User: How can a small protein grip a surface where leucines, isoleucines and aromatic rings lie among charged side chains? The target is a bacterial TIGR02646 family protein, and the design is an 80-residue minibinder.

Target sequence: MIYIDKSQEPSSLRAFIEKEQQANIHPSYGNLDKEVIDDLNESLLKEQGYLCCYCMEEISLNSLRREHFLPQSRFKSEELNYSNLFAACNFSDGLSPDQQHCDIKKGNLLIPKYLLDKKCSDYFRYNRSGEILPYGSFKRYKDYYENFNKLNAEQKAILSTIEILNLNAERLKTKRQNFILTLIQSINGFEKEKIEQKIEDYKTKDSLGKLKRFCGVAVYLLEDYLKRKFSNEN

Starting binder: MSEEDRRLIEEYRRLIEEAMERGVDRRLIKVFNGVLVGMVEYGVEGIKGSVDAPQFQSALSKLSPEMRSKFERLIRKILR

The two are predicted to dock like this:
């Protein structure tokens, strides 16, 4: 999971809100025109580098759900707040509840605003088996929840967030594990500077505004690799 | 946050601790703690949306009748 730097809302969303207010109509999400919806989808995809806000799998107009981070059922005043809107994947929509992940799994549950925190990537770690973890000293997801009472409040909150989103669903773990295997093989024999360049490439949108798939996983593991392999170099 | 809200959040936290002491599956504890975090971050009113969530209802259904009743009674108190 990585920080999302929210851009300015689409001008069509602002225009819709102002038009409804001028007509003495309360603006609502359910009444958005198709044009505004299309502009929202594209704006969310572009600012997220065409990645799911939670799992960082590649998404497009055909594979997104618009995520109300604070759900409309409890936070009606936030339904048109652009900072409350994200693009999530729809890849698990047809699966059983225990296999569902990201937006569809979260539903009306609440999580901390990690996506809007510039330190978002610092809260999460990844292991070579494809698990996402809280920061800390345990190596496996199982070790975190079996030692729940030894965690601090922040680690507990991150662990609960991973569970609520089901980010260790078997299908996601397998996808990340295969990605990680390919990533580690691709850097075989690389010098420090080449690995640093690869890290920068994962942090940077391309000419189409796209980030690379699982970029937050790659950045974490490559930075960790640099620390372990080149710790004696300044 | 009101004194009453802080008391209700602390009661909920104690139910999580009791569930752990009774050996409730640690995977369920993460879900109950997620609802606690939601109340701390967004206020006790935040639990209203969570009570109908399939993930939360599934977790409640896996508790012993006694533990489930304790959580449900406290939730009703929070929602009133």

Reply: It has to cover the greasy patches while leaving polar groups with partners or water. Every structure and outcome here is computed by a model, and none has been checked by experiment.

User: What does Val31Ile do in the binder's second helix?

Reply: Val31 only grazes the target's Glu163. Predicted affinity is higher with isoleucine, making this the current lead. Ile31 rests against both Glu163 and Ile164 of the target, so its extra carbon probably fills space that valine leaves open.

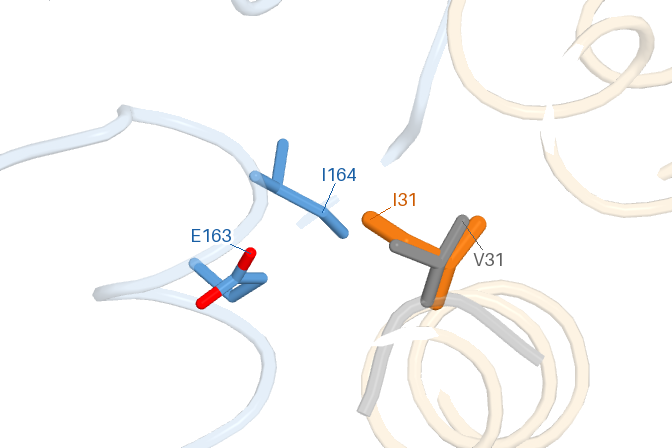
Val31Ile beside target Glu163 and Ile164, with the old side chain gray, the new one orange and target residues blue. Dashes in these pictures mark polar contacts in a single prediction; a bond that most other predictions lack is treated as absent in the text.

User: And Ser50Ala, in the third helix?

Reply: Ser50 lightly brushes target Asn108, Leu109 and Leu110. The variant scores level with the current lead, so serine stays. Ala50 just reaches Leu109, while binder Ile31 loses target Ile164 and binder Tyr42 loses target Lys113. The hydroxyl seems to contribute little in this setting.

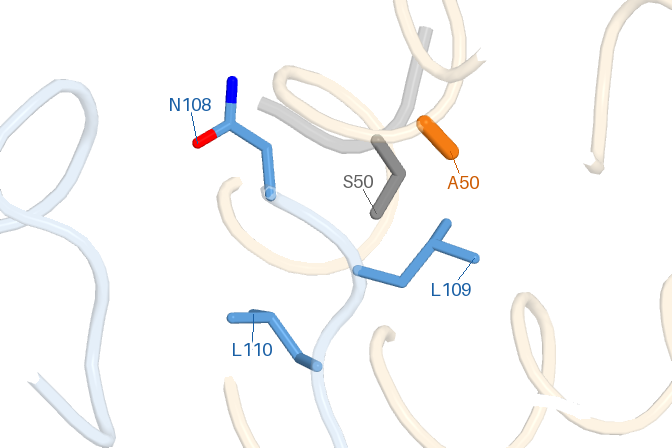
Ser50Ala with target Asn108, Leu109 and Leu110.

User: What about Ile31Phe?

Reply: Ile31 sits against target Glu163 and Ile164. Phenylalanine is expected to reduce affinity sharply and is dropped. The ring meets target Leu109 instead, and binder Asn33 and Gln55 lose their hydrogen bonds to the target backbone at Lys156 and Ile164, respectively. A large, rigid ring probably cannot fit here without displacing its neighbours.

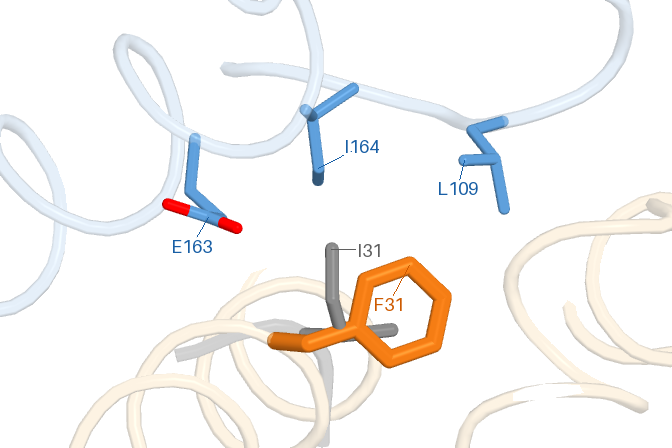
Ile31Phe with target Leu109, Glu163 and Ile164.

User: How does Gly49Gln fare?

Reply: Gly49, in the third helix, has only faint contact with target Arg74 and Asn108. The change scores below the current lead and is set aside.

Gln49 lies against target Pro71, Arg74, Phe75, Asn108 and Leu110, hydrogen bonding to Ser73 and the backbones of Arg74 and Asn108. Binder Glu45 also gains target Phe75, but binder Gln55 no longer nestles against target Lys105 and Ile164. Added bulk may shift the binder's seating, so more contacts need not mean a better fit.

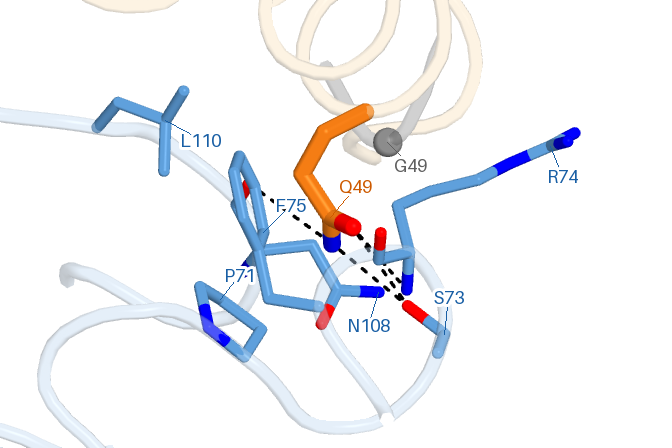
Gly49Gln with target Pro71, Ser73, Arg74, Phe75, Asn108 and Leu110.

User: What happens next door with Lys48Tyr?

Reply: Lys48 lies alongside target Arg74, although both are positive. With tyrosine the design is far less likely to bind, by the model, so lysine stays. Tyr48 hardly reaches Arg74. A flexible chain may suit this spot better than a ring, but the contacts do not explain so large a drop.

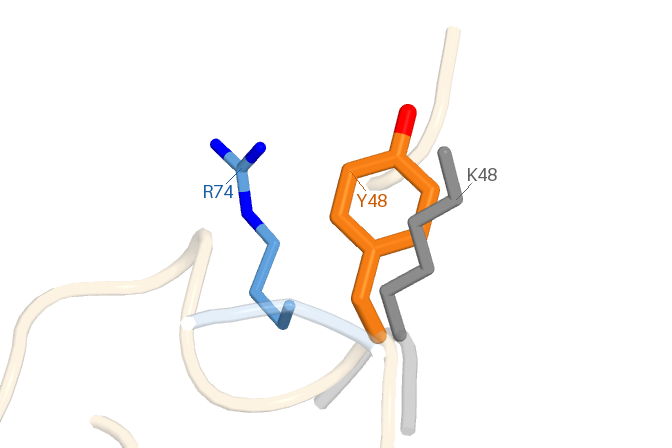
Lys48Tyr with target Arg74.

User: And Ile31Ala?

Reply: Ile31 supplies the contact with target Glu163 and Ile164. Predicted affinity is much lower with alanine, and isoleucine is retained. The model cannot place this binder reliably, so there are no new contacts to read. Presumably a lone methyl leaves too much space unfilled.

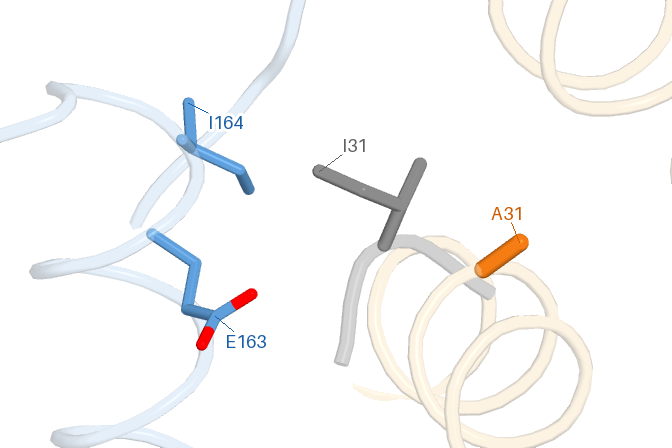
Ile31Ala with target Glu163 and Ile164.

User: What does the round with Gly46Glu show?

Reply: Gly46, in the third helix, skims target Arg74 and Leu110. Predicted affinity is essentially unchanged, and the current lead stands. Glu46 forms a salt bridge and a backbone hydrogen bond with Arg74 and leans on target Phe75 and Leu110. The cost of stripping water from a charge beside those greasy residues may cancel the gain.

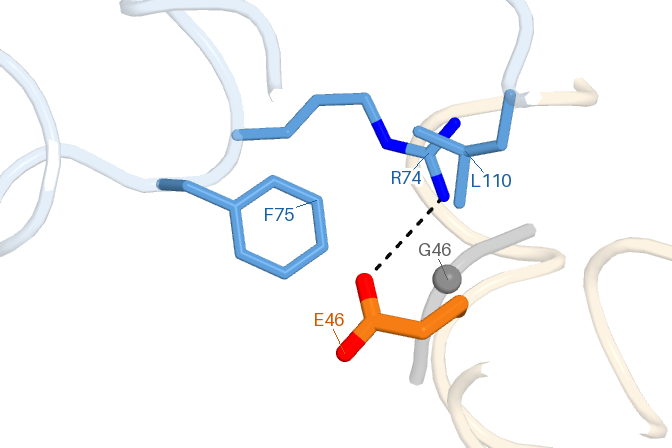
Gly46Glu with target Arg74, Phe75 and Leu110.

User: How about Gly49Leu?

Reply: Gly49 is just within reach of target Arg74 and Asn108. Leucine is expected to reduce affinity, so glycine remains. Leu49 presses against target Pro71, Arg74, Phe75 and Asn108. Since a polar and a greasy replacement both lose ground, size is the likelier problem.

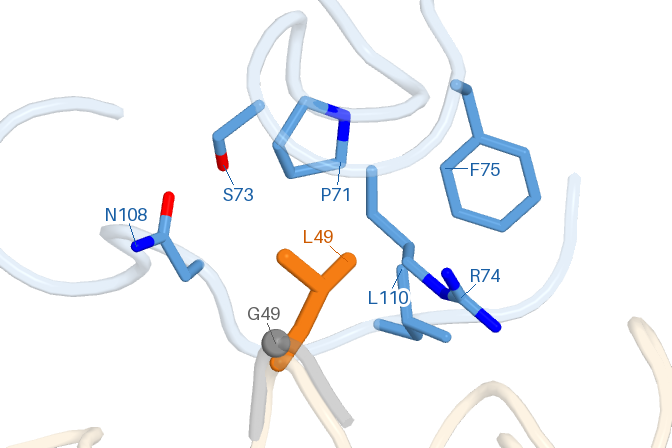
Gly49Leu with target Pro71, Ser73, Arg74, Phe75, Asn108 and Leu110.

User: And Gly46Gln?

Reply: Gly46 offers target Arg74 and Leu110 only a glancing touch. This variant scores above the current lead and replaces it. Gln46 hydrogen bonds to Arg74 through both side chain and backbone and covers target Phe75 and Leu110, while binder Ser50 gains its own hydrogen bond to Arg74. Glutamine has much the same reach as glutamate, but its neutral amide is probably easier to bury.

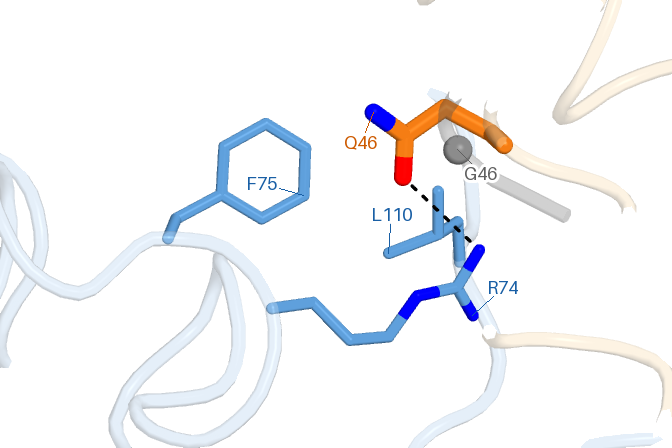
Gly46Gln with target Arg74, Phe75 and Leu110.

User: What does Ser50Val do on that background?

Reply: Ser50 now hydrogen bonds to target Arg74. By the model, valine makes binding less likely, and it is not kept. Val50 settles against target Leu109, the serine's bond is gone, and binder Gln46 loses its backbone bond to Arg74. A branched, nonpolar side chain seems to disturb this polar network without offering a substitute bond.

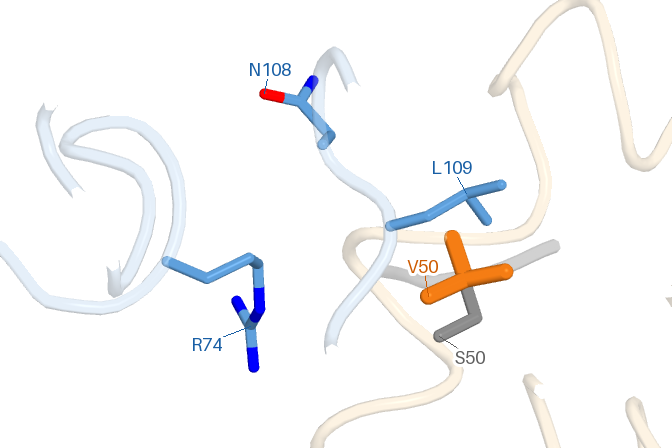
Ser50Val with target Arg74, Asn108 and Leu109.

User: What about Lys30Gly, in the second helix?

Reply: On the target, Lys30 hydrogen bonds to Tyr141, lies along Tyr145, Leu159 and Glu163, forms a salt bridge with Glu163, and makes a backbone hydrogen bond to Ser160. Predicted affinity is higher with glycine, which joins the current lead.

Gly30 keeps only the Ser160 bond, and binder Tyr42 gains contact with target Phe75. The local contacts do not explain the improvement. Perhaps removing a long chain lets the helix settle more comfortably.

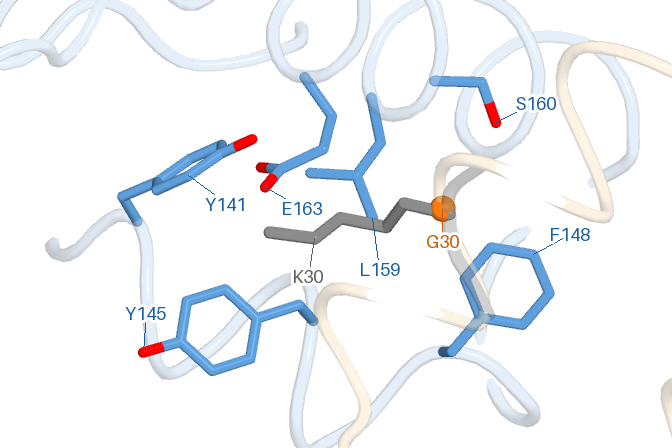
Lys30Gly with target Tyr141, Tyr145, Phe148, Leu159, Ser160 and Glu163.

User: How does Ile31Met compare?

Reply: Ile31 still meets target Glu163 and Ile164. The two designs score about alike, so isoleucine stays. Met31 touches target Leu109 and Ile164, and binder Gln55 gains a bond to the backbone of target Lys106. However, binder Arg27 loses its salt bridge to target Glu163, and binder Tyr42 fits less closely against target Ile111. Flexible methionine apparently adapts where phenylalanine cannot.

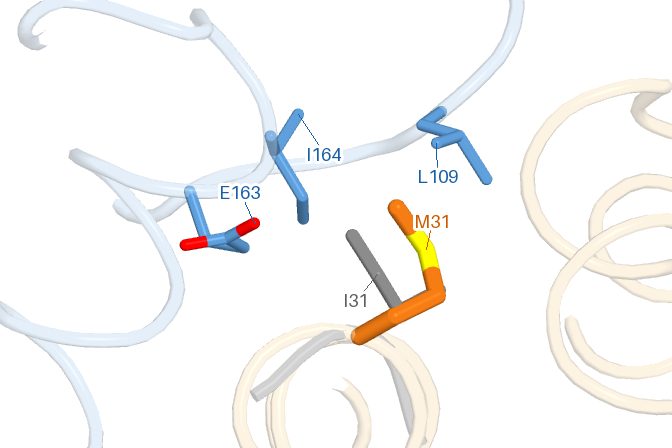
Ile31Met with target Leu109, Glu163 and Ile164.

User: And Gln55Leu, in the fourth helix?

Reply: Gln55 hydrogen bonds to the target backbone at Lys105 and Ile164 and rests on Lys105 and Leu109. Expected affinity hardly moves, leaving the current lead in place. Leu55 fits against all three residues without those bonds, so hydrophobic contact seems to compensate.

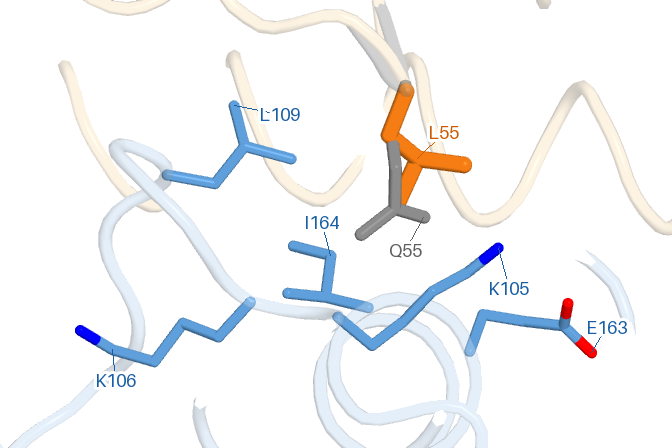
Gln55Leu with target Lys105, Lys106, Leu109, Glu163 and Ile164.

User: What comes of Ile29Leu?

Reply: Ile29, in the second helix, leans on target Phe148. The model finds binding about equally likely, and the change is not carried forward. Leu29 meets the same ring, while binder Met20 gains target Asn149 and binder Arg27 loses some contact with target Glu163. Either isomer appears able to cover the ring.

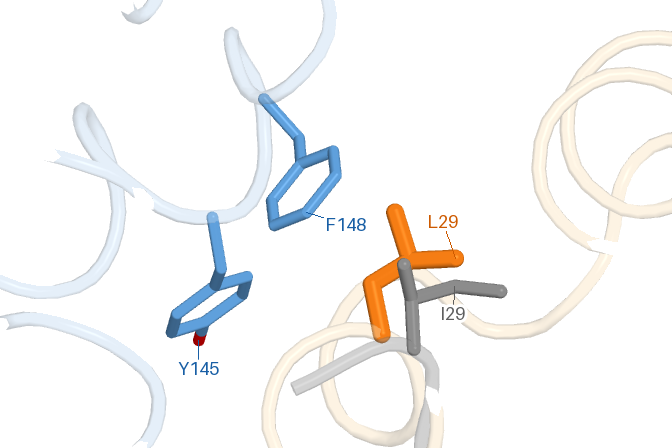
Ile29Leu with target Tyr145 and Phe148.

User: What about Ser50Gln?

Reply: Ser50 holds a hydrogen bond to target Arg74. Glutamine scores on a par with serine, which stays. Gln50 lies against target Leu109 and Leu110 and bonds to the Leu110 backbone. On the binder, Lys48 comes close to the like-charged Arg74, Tyr42 loses target Phe75, and Gln46 loses its backbone bond to Arg74. The new hydrogen bond, which valine's side chain cannot make, may offset these losses.

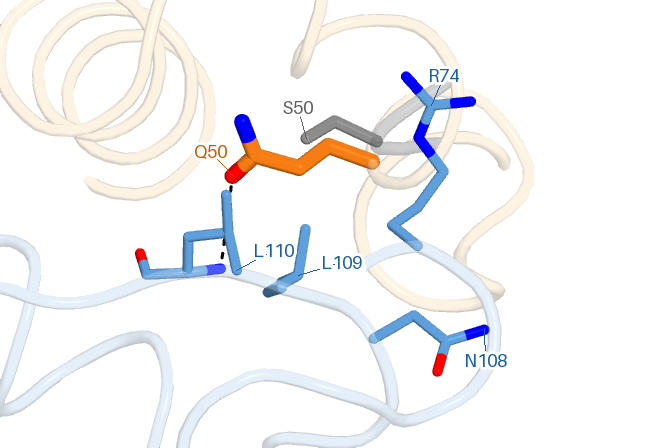
Ser50Gln with target Arg74, Asn108, Leu109 and Leu110.

User: And Gln55Glu?

Reply: Gln55 bonds to the backbones of target Lys105 and Ile164 and also touches Leu109. Predicted affinity is lower with glutamate, so glutamine remains. Glu55 keeps only a contact with Lys105. A carboxylate cannot donate hydrogen bonds to backbone carbonyls and lacks leucine's greasy surface, which probably leaves it with neither way to hold on.

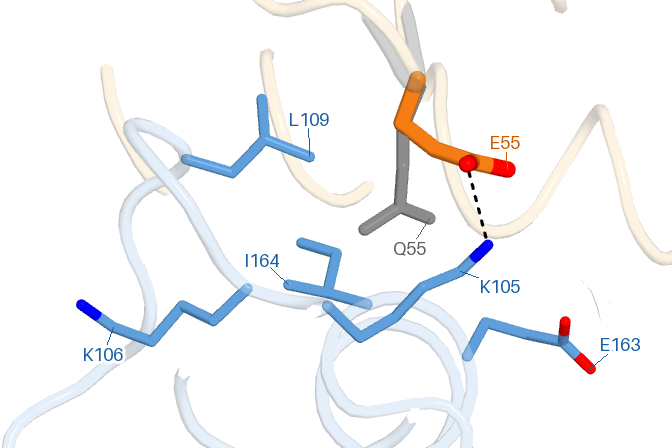
Gln55Glu with target Lys105, Lys106, Leu109, Glu163 and Ile164.

User: Which design is best overall?

Reply: Val31Ile/Gly46Gln/Lys30Gly scores far above the start, and its interface is predicted with confidence.

Final binder: MSEEDRRLIEEYRRLIEEAMERGVDRRLIGIFNGVLVGMVEYGVEQIKGSVDAPQFQSALSKLSPEMRSKFERLIRKILR

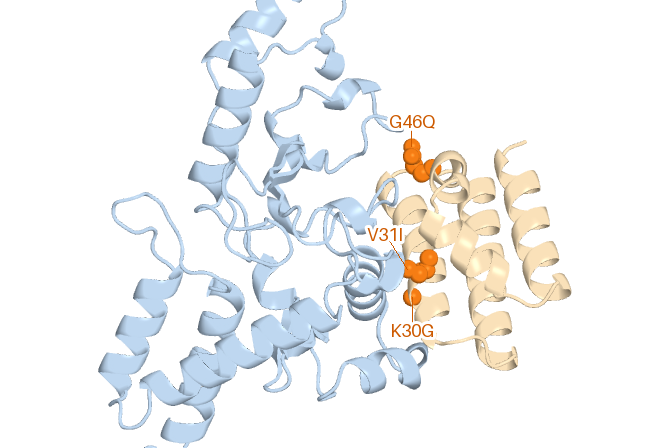
The final complex, with the target pale blue, the binder pale orange and the changes Val31Ile/Gly46Gln/Lys30Gly as orange spheres.

User: So what does this target want from a binder?

Reply: The predictions favor a medium-sized hydrophobic side chain, isoleucine or methionine, at binder position 31 against target Ile164, with glycine preferred to lysine at 30. Near target Arg74 and Phe75, they favor neutral glutamine at 46, lysine at 48, glycine at 49, and serine or glutamine at 50. Position 55 accepts glutamine or leucine, and 29 takes isoleucine or leucine against target Phe148.

Several untested binder residues also carry the modelled interface. Arg27 pairs with target Glu163, Asn33 and Gly34 bond to target Ser160, Val37 meets target Pro112 and Ala157, and Tyr42 sits among target Leu70, Phe75, Leu110 and Ile111.

The predictions argue most strongly against alanine or phenylalanine at 31 and tyrosine at 48. They also disfavor bulk at 49, valine at 50 and a negative charge at 55.